User: How does this starting antibody Fv sit on its target, a YgiT-type zinc finger domain protein from the Terrabacteria group?

Target: MFRCQKCKKWLKNITTETDVVYDGTIYHATNVPAKICPECGKITIYEIIQERIVQYATQRNVKNIDYAECENEEASASQLIL

Starting design: VH: EVQLVESGGGLVQPGGSLRLSCAASEFTISKYGMSWVRQAPGKGLEWVSVIRKDGSTNYADSVKGRFTISRDNSKNTLYLQMNSLRAEDTGVYYCARVLDNIFNYWGQGTLVTVSS VL: DIQMTQSPSSLSASVGDRVTITCQASQDISSALNWYQQKPGKAPKLLIFDAAILMTGVPSRFSASGSGTDFTFTISSLQPEDIATYYCHQNDGLPWTFGQGTRLEIK

Folding the sequences together gives this model.
């Protein structure tokens, strides 16, 4: 995940948009953290983030989200208590 | 919410065997990697073993040949068979769900004590 | 094996203080560095992955940065509920390894 499997180059951080399918529903997200290979251009998104896209969308009862805005809302609204 | 509940810990003599279980709920175990991570009393965390979605496994060198990770997808349960136990295997054993080779959910652990 | 060295091993601070913990890898691991919190008597909990990305529900007072071999974890304003031991963890290569932990206490 941290080096391109083909090119062996270190991946760079970007934001992108993507679709995630869960239980037959397609969710779309913008401003999603991703990795890009600077050589071949392949984009990879962590499965943890794909899981969060679905969670953010289902919690808000929508199919389209701005991922960065959802992150900001969650961080502002909650504290880590245990 | 995701829950992982370990069981099967206890007191055992050196050279003995134990089998740990980890029952998973609110997710399907076969869709994720699963791992055991242990912690000796008052010490840090040590990765023990992983079983991946495709069933492939890896082990820490300290347990290789003595421990076997496995799962029963029909029972949604992860196992760790521990043979030829040593005093240095003493600790709390955590079951963890693996995503992106990261431990994103943990059980509360089960204590294994290996002593005479 | 990739060895992870945390500093300090323990730390005592007051509510409202800025707390910084560092983690050093024995080789370049890019951003393959994660931070866990373990409260007394509890299991570890993932707070931060990929060096800097917060898990959902983690308060914004938590942050982290770094790449290569040197990584930093920061609590901008310490709260009483932050009493825990903090671990860094590398997932660049097997065996996956943790730092020795940093025990954080409130004065």
């Amino acid at each position: 995940m941290f080096r391109c499997q083909k090119c062996k180059k270190w991946l760079k951080n970007i934001t992108t948009e993507t679709d995630v399918v869960y239980d037959g529903t397609i969710y779309h997200a913008t401003n999603v953290p991703a990795k890009i290979c600077p050589e071949c251009g392949k984009i990879t998104i962590y499965e943890i983030i794909q899981e969060r896209i679905v969670q953010y969308a289902t919690q808000r009862n929508v199919k389209n989200i701005d991922y960065a805005e959802c992150e900001n809302e969650e961080a502002s609204a909650s504290q880590l208590i245990l | 919410e995701v829950q992982l509940v370990e069981s099967g810990g206890g007191l055992v003599q050196p050279g003995g065997s134990l089998r740990l279980s980890c029952a998973a709920s609110e997710f399907t175990i076969s869709k994720y990697g699963m791992s055991w991570v242990r912690q000796a009393p008052g010490k840090g965390l040590e990765w023990v073993s992983v079983i991946r979605k495709d069933g492939s496994t890896n082990y820490a060198d300290s347990v290789k040949g003595r421990f076997t990770i496995s799962r029963d997808n029909s029972k949604n349960t992860l196992y760790l068979q521990m043979n030829s136990l040593r005093a240095e295997d003493t600790g709390v054993y955590y079951c963890a769900r693996v995503l992106d080779n990261i431990f994103n959910y943990w059980g509360q652990g089960t204590l294994v004590t290996v002593s005479s | 094996d990739i060895q992870m060295t945390q500093s300090p091993s323990s730390l005592s601070a007051s509510v409202g203080d800025r707390v910084t913990i560092t983690c050093q890898a024995s080789q370049d691991i890019s951003s393959a560095l994660n931070w866990y919190q373990q409260k007394p008597g509890k299991a570890p909990k993932l707070l931060i992955f990929d060096a800097a990305i917060l898990m959902t529900g983690v308060p914004s007072r938590f942050s982290a940065s770094g790449s290569g071999t040197d990584f930093t974890f920061t609590i901008s304003s310490l709260q009483p509920e932050d009493i825990a031991t903090y671990y860094c963890h590398q997932n660049d290569g097997l065996p996956w390894t943790f730092g020795q932990g940093t025990r954080l206490e409130i004065k």

Model: The heavy chain meets the target helix carrying E47, I48 and E51. The light chain shares that helix and extends across target Y46 and K35 to F2, R3 and W10. Residues are numbered sequentially along each chain. All structures and outcomes here are predictions, with no binding measured.

User: What does light-chain S31K do?

Model: The serine hydrogen-bonds to target K35. With lysine, the mutant ranks far lower than the start, which remains the current lead. No reliable binding arrangement emerges, perhaps because the two lysines repel.

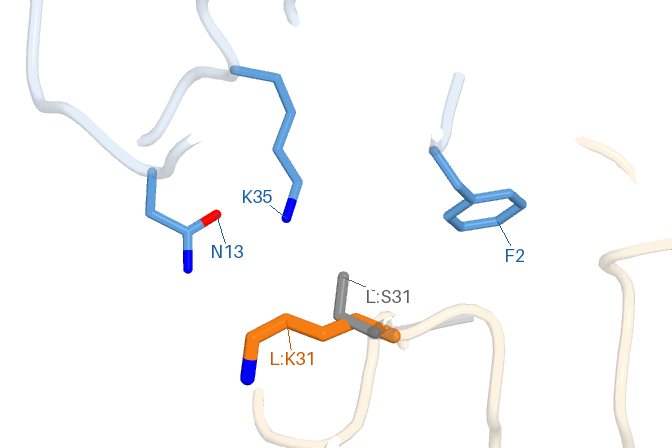
Light-chain S31K is shown with the old side chain gray, the new one orange, and target F2, N13 and K35 blue. Each close-up shows one of several predicted models, with close polar atoms joined by dashes; the text counts only contacts that most of the models share.

User: What about light-chain F49Y/N91D/D92Q?

Model: F49 lies against target Y46, I48 and I49, N91 touches target F2, and D92 forms a salt bridge with target R3. The calculation strongly disfavors this set, so it is dropped. The antibody's placement becomes uncertain, and no single change can be blamed.

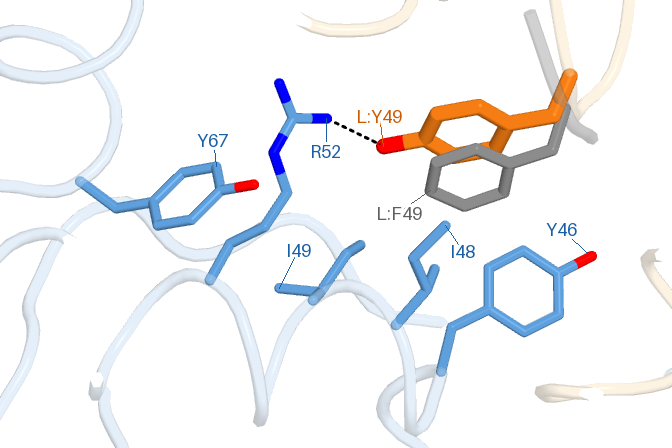
Light-chain F49Y is shown with target Y46, I48, I49, R52 and Y67.

User: And heavy-chain L99K with light-chain L54P/D92L?

Model: Heavy-chain L99 touches target E47 and I48, light-chain L54 has no consistent contact, and light-chain D92 pairs with target R3. Computed binding goes up sharply, making this the current lead.

Heavy-chain K99 keeps both contacts and adds a salt bridge to target E51. In the light chain, the P54 backbone hydrogen-bonds to target R52, L92 trades the salt bridge for contact with target F2 and W10, and P59 now meets target L82. Lysine plausibly suits the acidic helix and leucine the aromatic patch, though their contributions are not separated here.

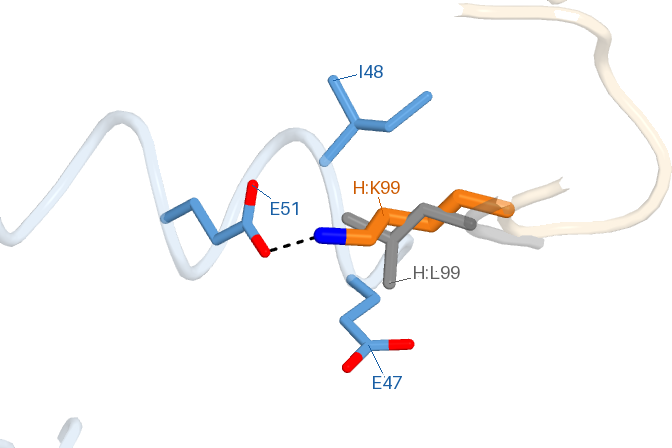
Heavy-chain L99K is shown with target E47, I48 and E51.

User: From there, what does light-chain L92Q do?

Model: The leucine rests against target F2 and W10. This mutant ranks far lower, so L92 stays. Glutamine retains only the W10 contact, suggesting that a polar side chain bridges the two rings poorly.

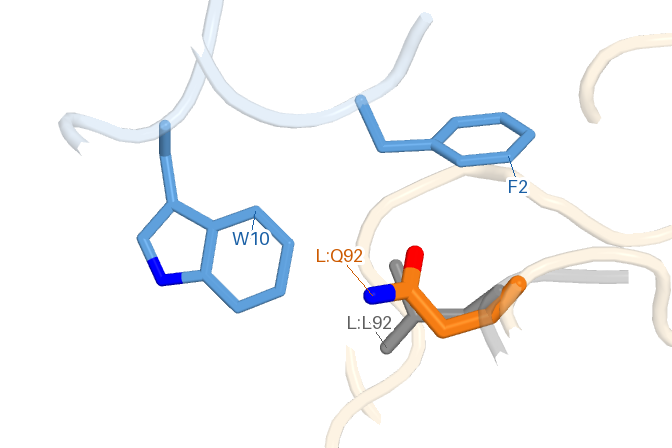
Light-chain L92Q is shown with target F2 and W10.

User: How does light-chain D28E/S31T/A32V fare?

Model: D28 grazes target W10, S31 hydrogen-bonds to target K35, and A32 touches target F2. The combination is expected to hurt considerably and is set aside. Those contacts survive, but heavy-chain D100 loses its packing against target E47, and light-chain N91 leaves target F2. The added bulk may disturb the wider fit, though the responsible change is unclear.

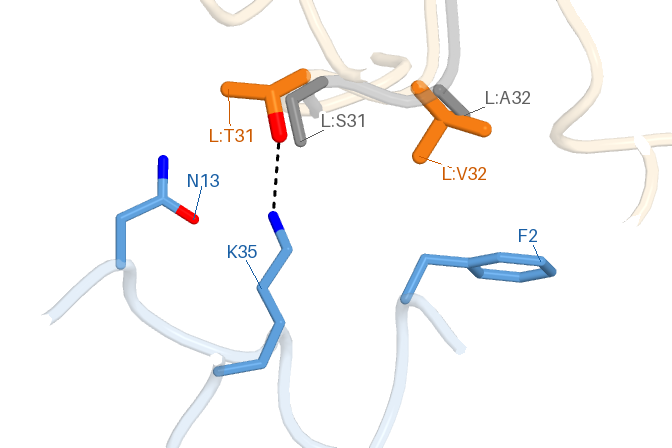
Light-chain S31T/A32V is shown with target F2, N13 and K35.

User: What happens with light-chain F49W?

Model: The phenylalanine sits against target Y46, I48 and I49. Computed binding goes down, and F49 is retained. Tryptophan touches the same residues, while heavy-chain D100 gains packing against target I48 and light-chain P59 loses target L82. The larger ring may alter the seating, but the contacts give no clear explanation.

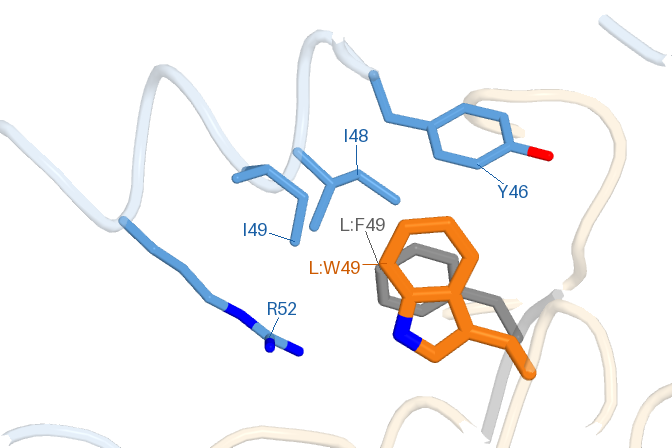
Light-chain F49W is shown with target Y46, I48, I49 and R52.

User: And heavy-chain D100H?

Model: The aspartate touches target Y46 and E47 and hydrogen-bonds to the backbone of target E47 and I48, close to E47's like charge. Histidine is strongly disfavored by the calculation, so D100 stays.

Only the Y46 contact remains, and the antibody shifts. Light-chain I53 gains target Y46, but heavy-chain K99 loses target I48, and light-chain S30 and F49 lose target W10 and I49, respectively. Aspartate probably caps exposed backbone NH groups at the start of the helix, outweighing the nearby repulsion.

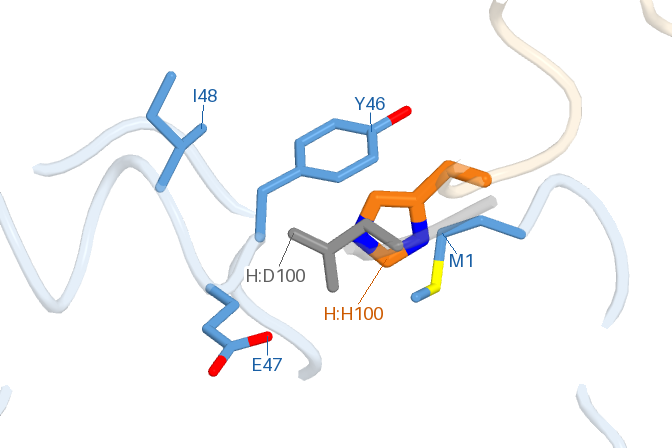
Heavy-chain D100H is shown with target M1, Y46, E47 and I48.

User: What does light-chain D50N do?

Model: D50 forms a salt bridge with target K35 and both touches and hydrogen-bonds to target Y46. The mutant ranks lower and is not kept. Asparagine still touches Y46 and hydrogen-bonds to target N13, K35 and Y46. Elsewhere, light-chain I53 gains target P33 and light-chain P59 loses target L82. Neutral hydrogen bonds apparently do not replace the charge pair.

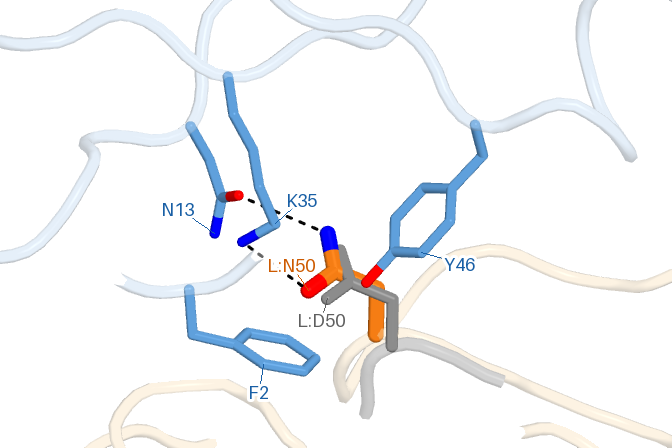
Light-chain D50N is shown with target F2, N13, K35 and Y46.

User: How about heavy-chain I102L with light-chain D50R/L92W?

Model: Heavy-chain I102 touches target Y46 in the current lead. Light-chain D50 engages target K35 and Y46, and light-chain L92 meets target F2 and W10. Computed binding goes down steeply, leaving the lead unchanged. The prediction yields no dependable complex. Arginine beside target K35 could be repulsive, but the other changes may also contribute.

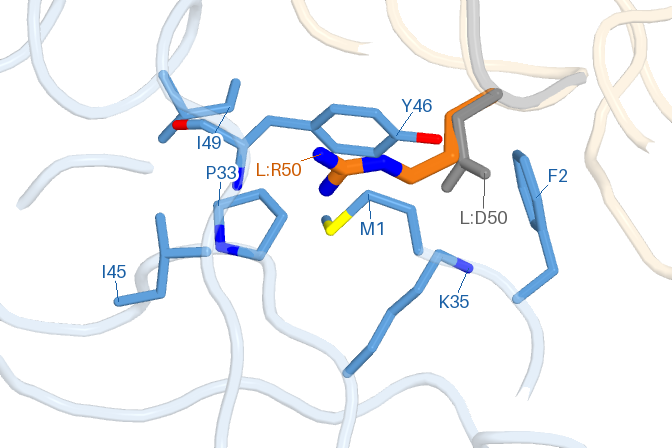
Light-chain D50R is laid onto the earlier design's pose, with target M1, F2, P33, K35, I45, Y46 and I49.

User: And light-chain D50M alone?

Model: This replaces the aspartate linking target K35 and Y46. It ranks far lower, so D50 remains. The antibody cannot be placed with confidence. Methionine offers neither aspartate's charge nor asparagine's hydrogen bonding, which may explain why it fares worse than either.

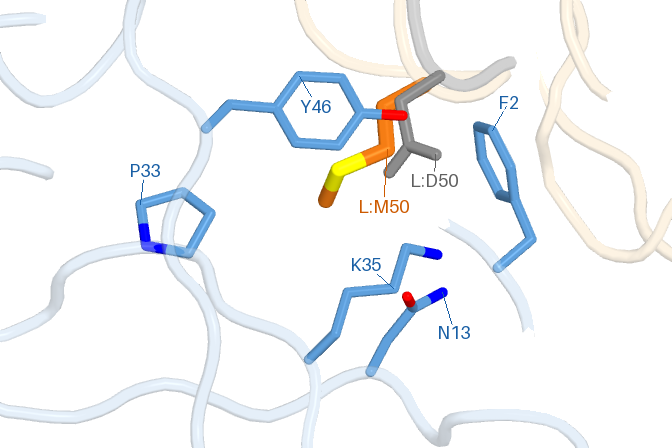
Light-chain D50M is shown with target F2, N13, P33, K35 and Y46.

User: What about light-chain S30P?

Model: S30 lies against target W10. Computed binding is about the same, and serine stays. Proline also touches W10, so this contact seems not to need a hydroxyl.

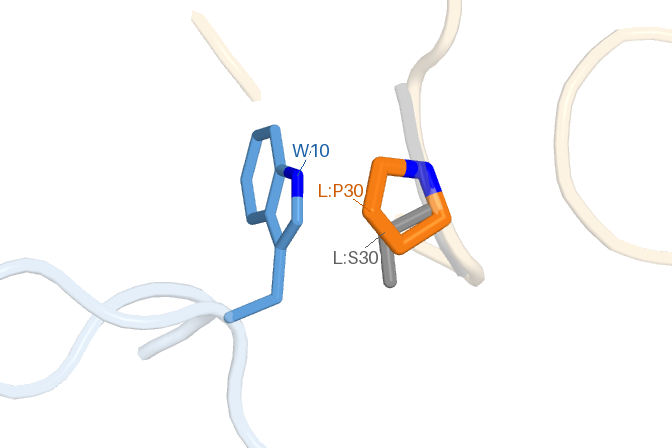
Light-chain S30P is shown with target W10.

User: How does light-chain I53L fare?

Model: The isoleucine only brushes target P33, I49 and R52. The mutant ranks higher and becomes the current lead. Leucine settles against P33, probably because its branching, farther from the backbone, fits that nonpolar ring better.

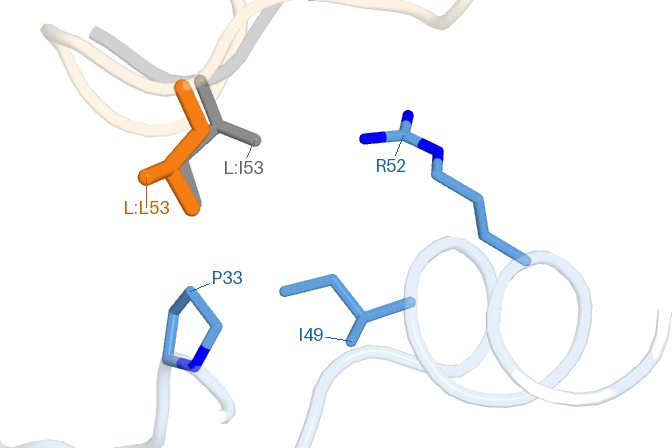
Light-chain I53L is shown with target P33, I49 and R52.

User: What happens with light-chain A52M?

Model: A52 has no consistent target contact. The ranking is essentially level, so alanine stays. Methionine finds no steady partner either, which likely explains the result.

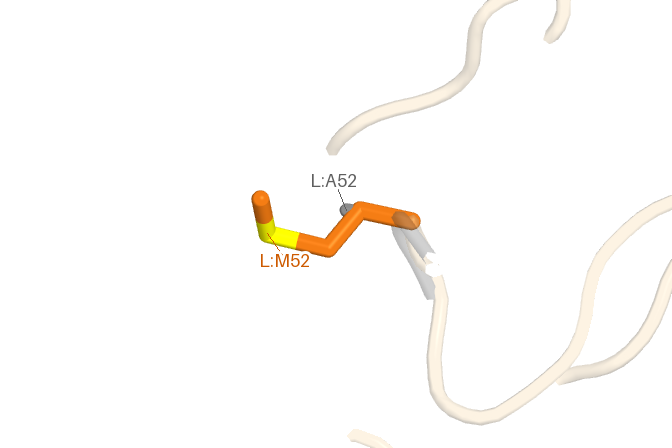
Light-chain A52M is shown, with no target residue near enough to draw.

User: And light-chain G93S?

Model: The glycine makes no lasting contact with the target. The change is expected neither to help nor to hurt and is not adopted. Serine also lacks a partner. Light-chain M55 and S60 gain contacts with target I48 and A75, respectively, without evident benefit.

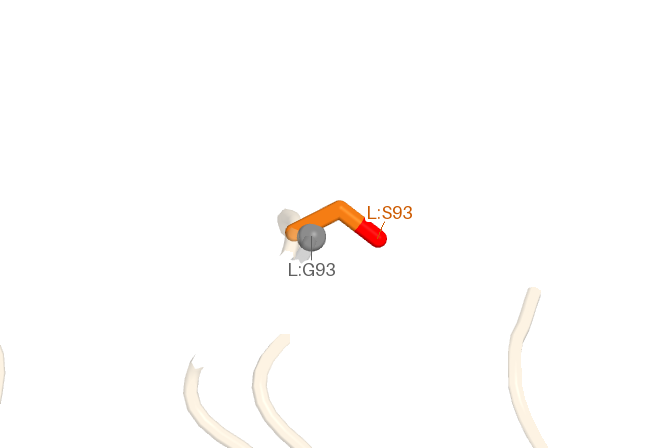
Light-chain G93S is shown, with no target residue in drawing range.

User: What does heavy-chain R52W do?

Model: This arginine has no regular partner on the target. Computed binding hardly moves, and the lead stands. Tryptophan gains none either, suggesting that the position lies outside the interface.

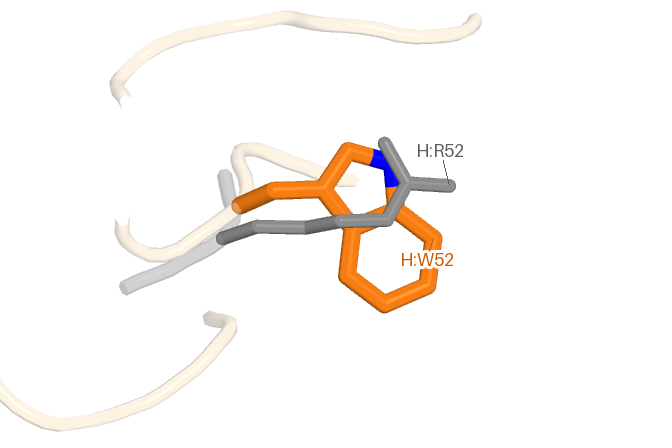
Heavy-chain R52W is shown, with no target residue close enough to include.

User: Which design is best overall?

Model: It carries heavy-chain L99K and light-chain I53L/L54P/D92L. It ranks far higher than the start, and its interface is predicted with confidence.

Final design: VH: EVQLVESGGGLVQPGGSLRLSCAASEFTISKYGMSWVRQAPGKGLEWVSVIRKDGSTNYADSVKGRFTISRDNSKNTLYLQMNSLRAEDTGVYYCARVKDNIFNYWGQGTLVTVSS VL: DIQMTQSPSSLSASVGDRVTITCQASQDISSALNWYQQKPGKAPKLLIFDAALPMTGVPSRFSASGSGTDFTFTISSLQPEDIATYYCHQNLGLPWTFGQGTRLEIK

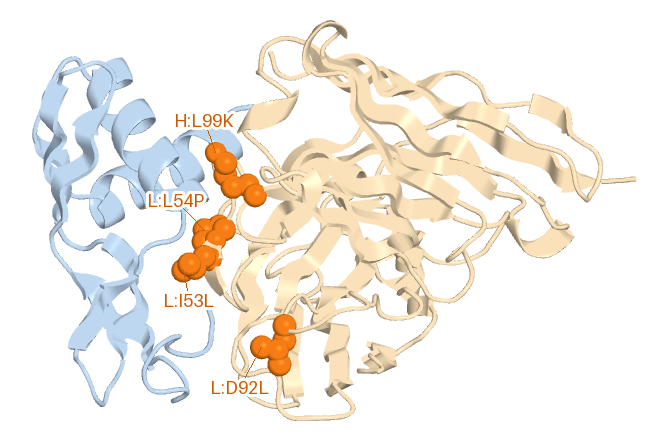
The final complex is shown with the target pale blue, the binder pale orange, and side chains that differ from the start as orange spheres.

User: What does this target want from a binder?

Model: The predictions favor two aspartate anchors: heavy-chain D100 at the backbone of target E47 and I48, and light-chain D50 at target K35 and Y46. They also favor well-fitted nonpolar side chains on the light chain: L92 across target F2 and W10, F49 against target Y46, I48 and I49, and L53 on target P33. Heavy-chain K99 near target E51 and light-chain P54 near target R52 belong to the favored design, although neither is assessed alone.

The predictions argue against replacing either aspartate, making light-chain 92 polar, enlarging light-chain 49, or placing positive charge near target K35. Small residues look safest at light-chain 31 and 32, though the evidence for 32 comes only from a combined mutant.